The starting design is a 63-residue helical minibinder, modelled against a zinc ribbon domain-containing protein from Eubacterium.

Target: MFDTVQELLEANSKVVQKNPSHCLVGKLFCESCKQRMAHSYRGRPKYYCKTRYYESDNTGCVTSVLDETLEQIVIDEFNHIQENRIDAQKIFQEQEAQRMLRINQYEDKIRELHVIKNSYDSKVMAYYEAYREGTMSQQEYLDGRDSYILLQAKVDQDINDANEKLKELRREEVIGLEVFSFEGNGMRLKELTRALIEQLVERIVVGEEMIEVEWKFRG

Starting binder: MSEKEKAEEIGKQLVKQLEDMKKSGKYDEKEGNPIIYEIMILANKYGSEQIIIQLILFVLRAN

This is the structural model for those sequences.
Amino acid sequence: MFDTVQELLEANSKVVQKNPSHCLVGKLFCESCKQRMAHSYRGRPKYYCKTRYYESDNTGCVTSVLDETLEQIVIDEFNHIQENRIDAQKIFQEQEAQRMLRINQYEDKIRELHVIKNSYDSKVMAYYEAYREGTMSQQEYLDGRDSYILLQAKVDQDINDANEKLKELRREEVIGLEVFSFEGNGMRLKELTRALIEQLVERIVVGEEMIEVEWKFRG
Amino acid sequence: MSEKEKAEEIGKQLVKQLEDMKKSGKYDEKEGNPIIYEIMILANKYGSEQIIIQLILFVLRAN
């Protein structure tokens, strides 16, 4: 059940967005006739060889292959290739320890800056008391107070700068990745996108007994 | 320029750093892993597949 109109709109948007999944368009070729495969939405979305469709004899051309089958093959092969090429768990483990050290350092710096700021308040109070007791002139008090106000402004700026660094280190506003996850020893691909296919896949060759993905990074 | 577009440019520069280290023969996990970490964090922060694709090309090209 949707609690808001916004949730309902988002659910309907996702359904509509799924319909034009053509991330592999232009990448599919028949092994036998070498022609680019056509796409059909009739029934389950699929790619088919036009040559096989228009010729009565089987010349080794594939009839069709489902979009979902092709997409899963590409995902599975990519994940096999990338496995163990980068030790993501080791990288995160080592660098997360360094991030926590940096967080602790900035937290300590902020605590020290607050101590310094409070000491300036105490020094201004001491000047005021000396002025009231007659051991310091009004002008000497005002000049001293004004110099500590400038020092306090600098400390306030340093506190703000440190808090900005902490915000970055704490990663409080992360959008996240929909297509990839950093799991174990790799960069696991979860879904295909057109941008990914354009940049990583040269072409896909489809035969009756084989599907071969030609990757741009293996050329 | 949006924050995401700025991040994508930064990611591109970080990958170039890794590539330059490899070309110079000075690539070492001690020096490279912090850069890879920054690329991964940046991509995740802004939800940018483009940054990850650049990292993929660096990682999977054999050289």
């Amino acid at each position: 059940m949707f609690d808001t109109v916004q949730e309902l709109l988002e659910a309907n948007s996702k359904v509509v967005q799924k319909n034009p999944s053509h991330c592999l368009v232009g990448k599919l070729f028949c092994e036998s006739c070498k022609q680019r495969m056509a796409h059909s939405y009739r029934g389950r979305p699929k790619y088919y060889c036009k040559t096989r469709y228009y010729e009565s004899d089987n010349t080794g051309c594939v009839t069709s292959v489902l979009d979902e089958t092709l997409e899963q093959i590409v995902i599975d092969e990519f994940n096999h290739i990338q496995e163990n090429r980068i030790d993501a768990q080791k990288i995160f483990q080592e660098q997360e320890a360094q991030r926590m050290l940096r967080i602790n350092q900035y937290e300590d710096k902020i605590r020290e800056l607050h101590v310094i700021k409070n000491s300036y308040d105490s020094k201004v109070m001491a000047y005021y008391e000396a002025y009231r007791e007659g051991t310091m002139s009004q002008q000497e008090y005002l000049d001293g107070r004004d110099s500590y106000i400038l020092l306090q402004a600098k400390v306030d700026q340093d506190i703000n700068d440190a808090n900005e660094k902490l915000k970055e280190l704490r990663r409080e506003e992360v959008i996240g990745l929909e297509v990839f996850s950093f799991e174990g020893n790799g960069m696991r691909l979860k879904e295909l996108t057109r941008a990914l296919i354009e940049q990583l896949v040269e072409r896909i060759v489809v035969g009756e007994e084989m599907i071969e993905v030609e990757w741009k990074f293996r050329g | 320029m949006s924050e995401k577009e700025k991040a994508e440019e930064i990611g591109k520069q970080l990958v170039k750093q890794l590539e330059d280290m490899k070309k110079s023969g000075k690539y070492d996990e001690k020096e490279g892993n912090p850069i890879i970490y920054e690329i991964m964090i940046l991509a995740n922060k802004y939800g940018s597949e483009q940054i990850i694709i650049q990292l993929i090309l660096f990682v999977l090209r054999a050289n």

The binder's helix 2 lies across target I91, F92 and Q95 and reaches the target loop around G176. Helix 3 presents mostly aliphatic side chains to a hydrophobic target surface that includes F78, F180, M187 and L200. All structures and binding effects here are computed, and only experiments could confirm them. Each trial makes replacements in the parent sequence, meaning the best design so far, and only a predicted improvement is carried forward.

Trial 1 makes L57F and L60K. Binder L57 touches target L200, while L60 sits among target F78, I81, Q82, R85 and F217. Following these replacements, predicted binding is far worse, and the binder cannot be placed reliably. Burying a lysine's charge in a largely hydrophobic pocket is a plausible cause, though L57F may contribute.

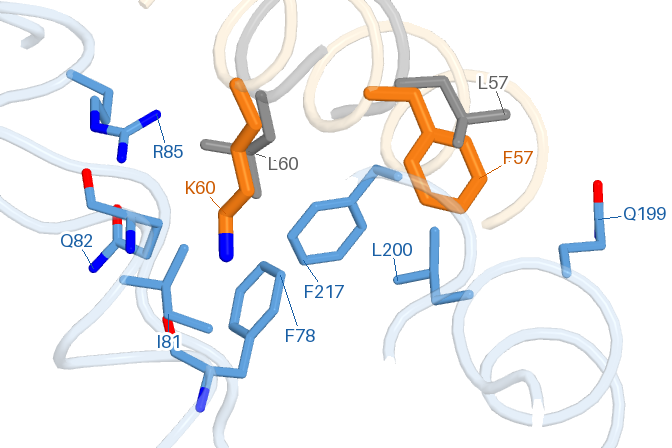
L57F and L60K overlaid on the parent pose, with old side chains gray, new ones orange, and target residues, including F78, L200 and F217, blue. Dashes in these pictures mark polar contacts in a single prediction; only those that persist from model to model count as bonds in the text.

Trial 2 pairs N33S with N44Y. N33 touches target I91; N44 meets target L177 and shares a backbone hydrogen bond with target G176. Should both be adopted, the target is expected to be held about equally tightly. S33 only grazes the target, whereas Y44 adds contacts, including target L8, I175 and F182. Gains and losses may cancel.

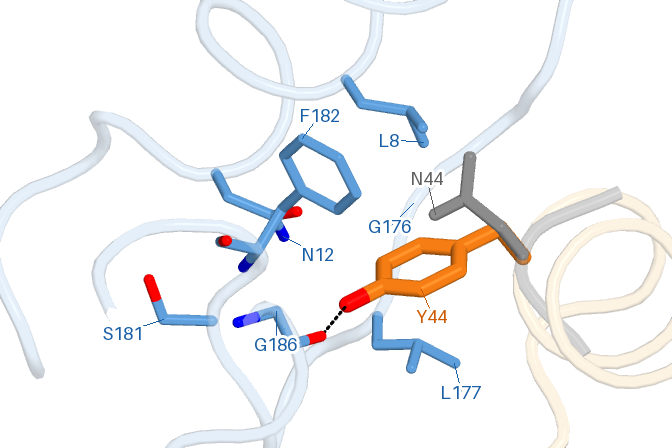
N44Y beside target L8, G176, L177 and F182.

Trial 3 tries N44E at the same loop, with I56V, where isoleucine contacts target F78, F180, M187 and L200. In this model, the pair appears to improve binding, and both replacements enter the parent sequence. V56 keeps the same neighbours, while E44 adds contact with target F182 and a backbone hydrogen bond to target I175. A closer fit to the loop may help, but neither replacement is tested alone.

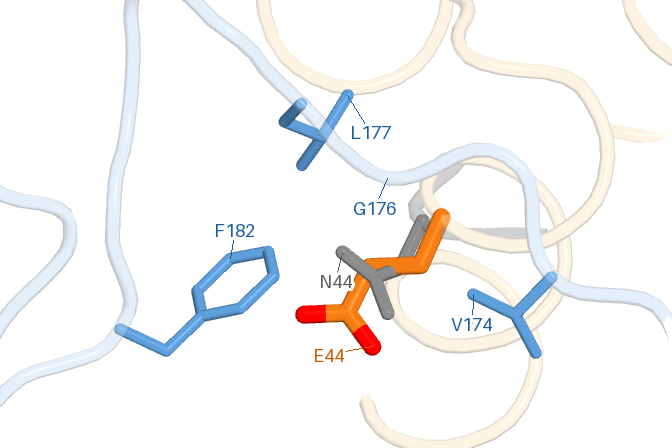
N44E with target V174, G176, L177 and F182.

Trial 4 makes Y37A and E49T. Y37 rests against target I91, F92 and Q95 and hydrogen-bonds to E96. Binder E49 now meets target L177 and V179 and bonds to the backbone of E178 and V179. The prediction is a far worse binder, with no dependable placement. The shorter side chains probably cannot reach the same partners.

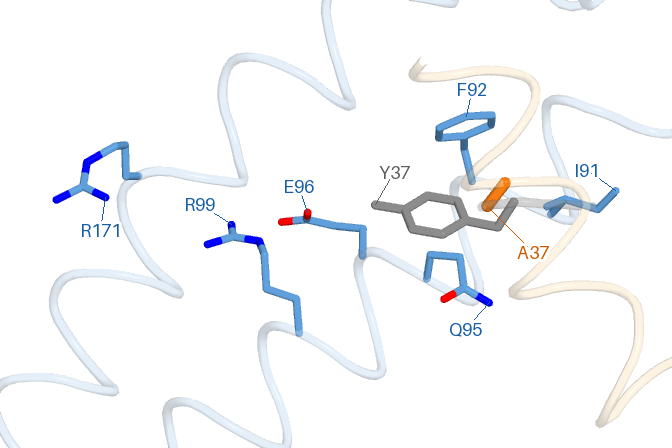
Y37A facing target I91, F92, Q95 and E96.

Trial 5 combines M40Y and R61L. M40 contacts target F92 and F182, and R61 brushes target F217. Given these replacements, the model expects greatly diminished binding. L61 lies against F217; Y40 bonds to the backbone of F182 but leaves F92, and binder E44 and I52 lose F182. Accommodating the tyrosine hydroxyl may disturb the surrounding packing.

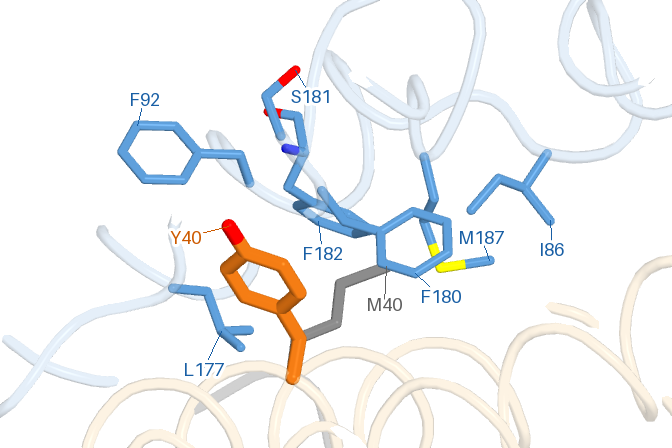
M40Y near target F92, F182 and M187.

Trial 6 introduces E44H and G47Y. E44 holds the backbone of target I175 and G176 and touches L177 and F182; binder G47 skims that loop. Following the change, the target is predicted to be bound much less well. H44 touches I175 and F182 without the backbone bonds, and Y47 gains nothing, suggesting a poorer alignment with the loop.

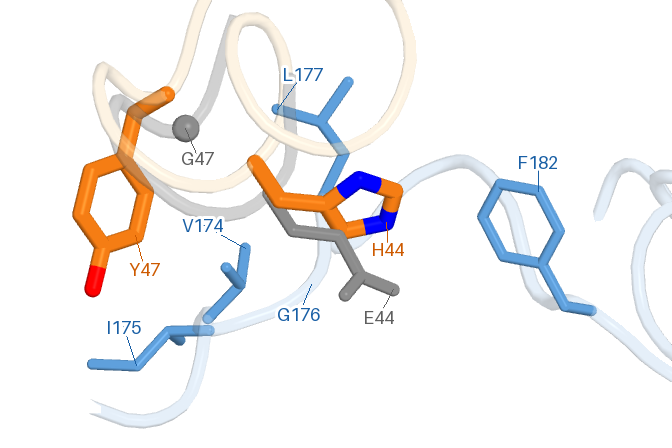
E44H and G47Y along target I175, G176 and L177.

Trial 7 makes K45L and L60V. K45 bonds through its backbone to target I175, and L60 occupies the pocket beside target F78. Should these be adopted, the modelled hold becomes far weaker. L45 trades that bond for contact with target E173, and V60 no longer reaches F78. Valine may be too short here, with the looser loop adding to the cost.

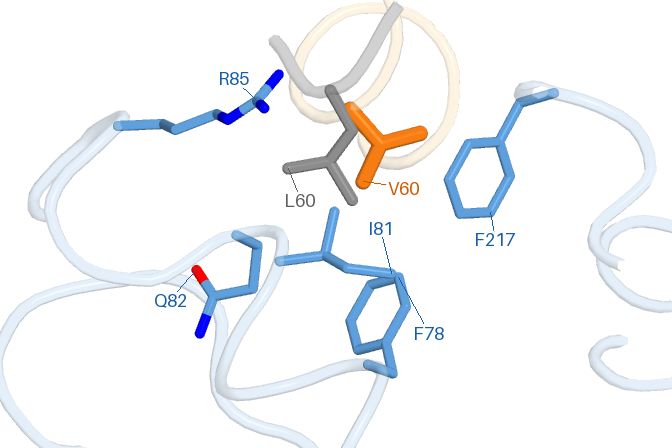
L60V among target F78, I81, R85 and F217.

Trial 8 makes N33D, beside target I91, and E49P, where glutamate bonds to the target backbone at E178 and V179. In this model, the binder appears far worse and finds no convincing position. Proline cannot reproduce the glutamate's hydrogen bonding, which could explain part of the loss.

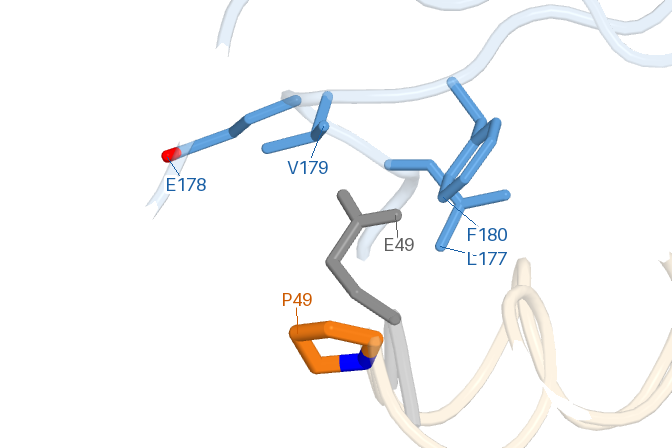
E49P overlaid on the parent pose, beside target L177 through F180.

Trial 9 pairs Y37F with E44A, altering the tyrosine that bonds to target E96 and the glutamate against the target loop. The computed verdict is a much poorer binder. F37 keeps the ring contacts but lacks the hydroxyl for E96. A44 retains the bond to target G176 but loses the I175 bond and contact with L177 and F182. Either loss could matter.

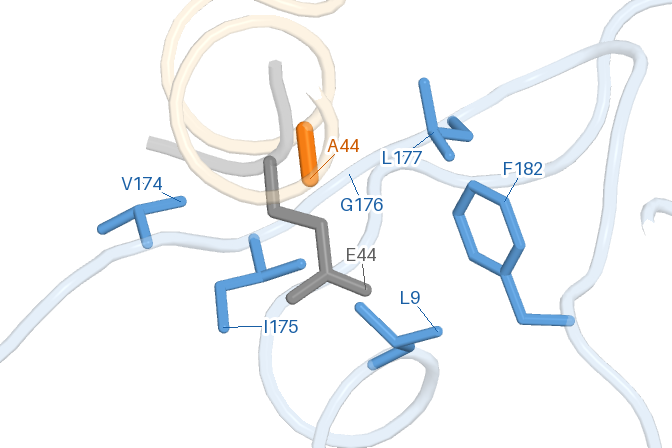
E44A near target I175, G176, L177 and F182.

Trial 10 makes P34R, next to target Q95, and L60Y, in the pocket around target F78. Given this pair, the model expects sharply reduced binding. The binder shifts; R34 still meets Q95, but Y60 leaves target F78 and Q82 and reaches R218. The ring may be too bulky for the space leucine fills.

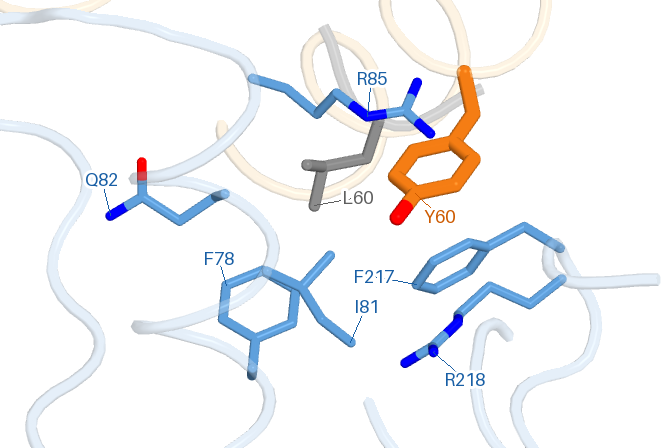
L60Y with target F78, Q82, F217 and R218.

Trial 11 introduces I52T and I53V. I52 contacts target L177, F180 and F182, and I53 contacts target L196 and Q199. Following these replacements, predicted binding falls steeply. The binder moves, leaving T52 against target M187 and V53 against target L196 and L200. Smaller side chains, one of them polar, probably cover this hydrophobic surface less well.

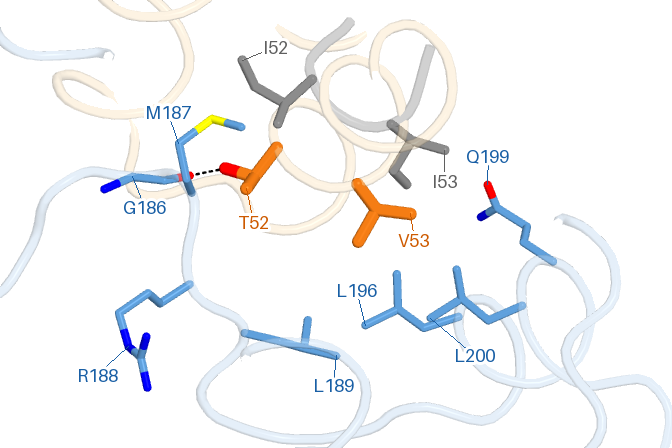
I52T and I53V near target M187, L196 and L200.

Trial 12 combines I41K, at the contact with target R171, and I53L, at target L196 and Q199. Should both be adopted, the target is expected to be held far more weakly. L53 adds target L200, but K41 switches to target E173, and binder E44 and K45 lose their bonds to I175. Repulsion between lysine and R171 may unsettle the loop.

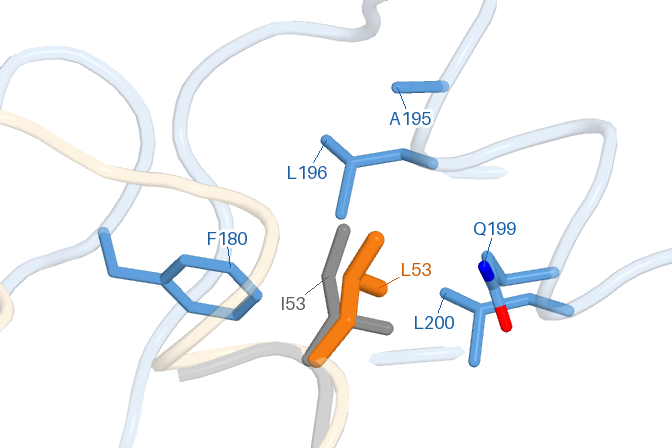
I53L beside target L196, Q199 and L200.

Trial 13 tries I53F at that same site, with V59I, where valine touches target R85, I86 and M187. In this model, they appear to leave binding much worse. I59 keeps its neighbours and F53 adds target F180, while binder Q50 loses its hydrogen bond to target Q199. These modest changes do not explain so large a drop.

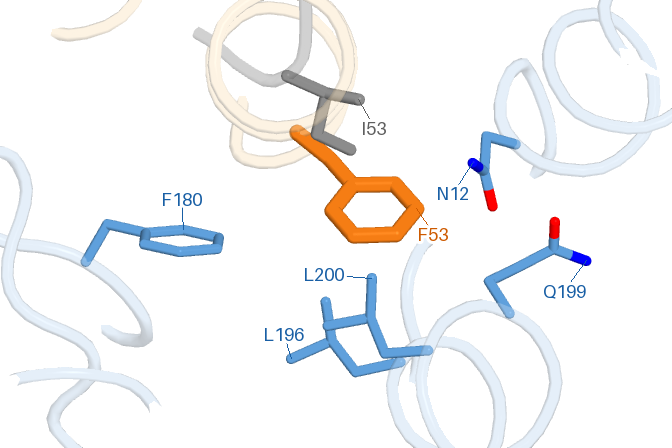
I53F with target F180, L196 and Q199.

Trial 14 makes E44D and Y46P. E44 bonds to the backbone of target I175 and G176, while Y46 only grazes I175. The prediction is a far weaker binder whose placement is uncertain. Proline lacks a backbone NH and may distort the end of helix 2; the shorter aspartate may also fit less well.

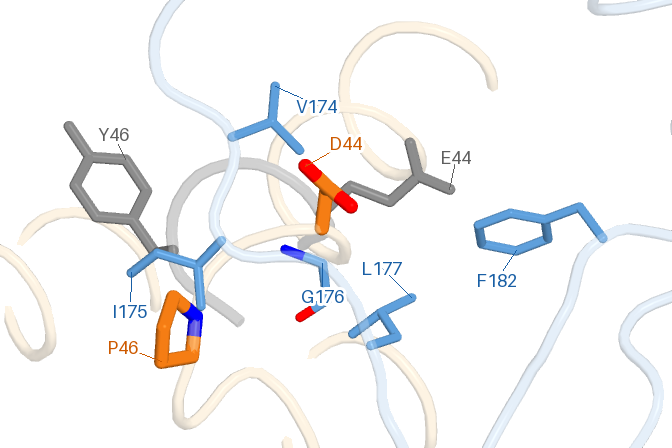
E44D and Y46P overlaid on the parent pose, near target I175, G176 and L177.

Trial 15 pairs P34Y, at target Q95, with K45L, at the backbone bond to target I175. Given these replacements, the model expects severely diminished binding and offers no reliable arrangement. K45L also featured in trial 7, which makes it a suspect, although it is never isolated.

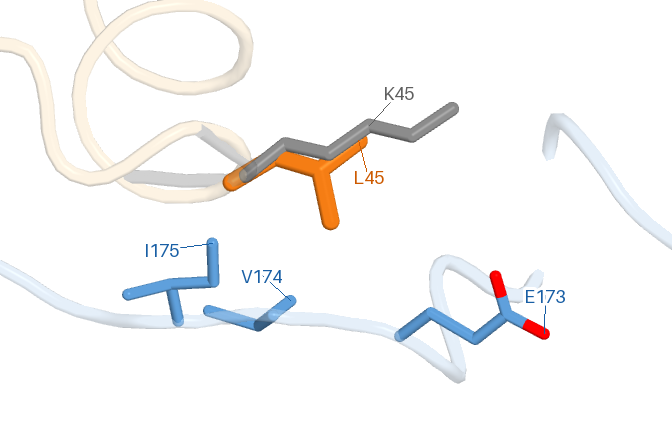
K45L overlaid on the parent pose, beside target E173, V174 and I175.

Trial 16 introduces N33F and V56E. N33 touches target I91, and V56 sits among target F78, F180, M187 and L200. Following the change, computed binding is far worse, with no trustworthy bound structure. The likeliest reason is the cost of stripping water from a carboxylate among nonpolar neighbours, though N33F may share the blame.

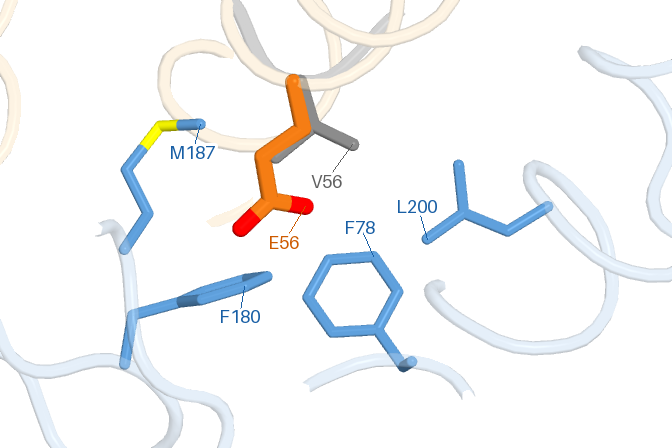
V56E overlaid on the parent pose, among target F78, F180, M187 and L200.

Trial 17 makes M40F and Y46R. M40 contacts target F92 and F182, and Y46 brushes target I175. Should both be adopted, the target is predicted to be held more tightly, so they join the parent sequence. F40 lies against target F182 and M187, R46 remains marginal, and binder E49 gains a bond to the backbone of target F180. Comparison with trial 5 suggests that this site suits a ring without a hydroxyl, but the accompanying replacements differ.

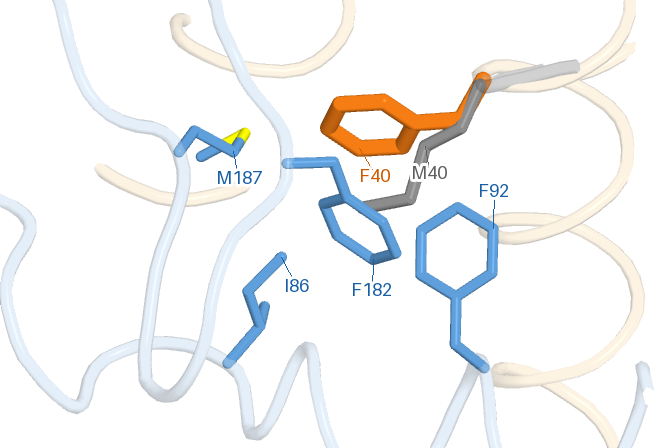
M40F with target I86, F92, F182 and M187.

Trial 18 combines I36Y and I41A. I36 touches target I86 and I91, and I41 touches target R171. In this model, the pair appears to make binding far worse, and no position is well supported. Tyrosine may crowd its site, while alanine may fall short of R171.

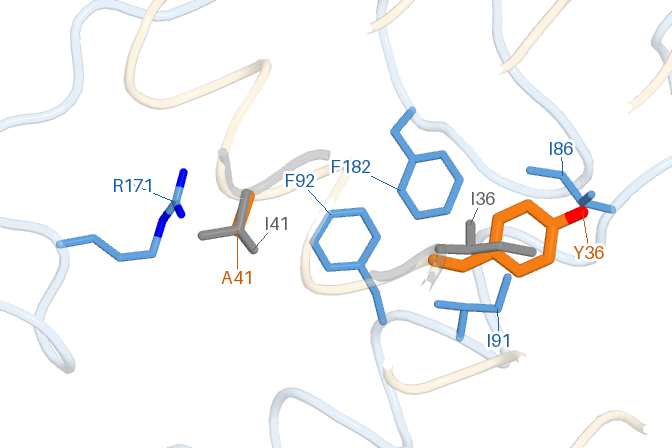
I36Y and I41A overlaid on the parent pose, near target I86, I91 and R171.

The best design overall comes from trial 17 and carries M40F, N44E, Y46R and I56V. It is predicted to bind better than the start. Its confidently modelled interface includes salt bridges from binder E44 to target R171 and from binder E29 to target K90.

Final binder: MSEKEKAEEIGKQLVKQLEDMKKSGKYDEKEGNPIIYEIFILAEKRGSEQIIIQLVLFVLRAN

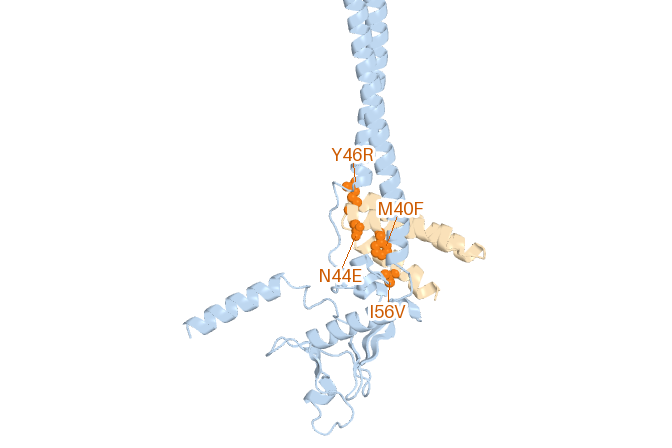
The final complex, with the target pale blue, the binder pale orange, and side chains that differ from the start as orange spheres.

Because the replacements come in pairs, preferences at single positions remain inferences. On binder helix 3, the predictions favor closely sized aliphatic side chains: isoleucine at 52 and 53, valine at 56 and 59, and leucine at 57 and 60. These cover the target's hydrophobic surface from F180 and M187 to F78 and F217. On helix 2, they favor isoleucine at 36 and 41, a tyrosine at 37 that can bond to target E96, and phenylalanine at 40 against target F182 and M187. Binder E44, K45 and E49 supply hydrogen bonds to the target backbone between I175 and F180.

The predictions argue against charge at binder positions 41, 56 and 60, proline at 46 or 49, smaller side chains at 37 or 52, and changes of size or shape at 53 or 60. They favor a binder that fills the hydrophobic surface while keeping its hydrogen bonds to the target loop.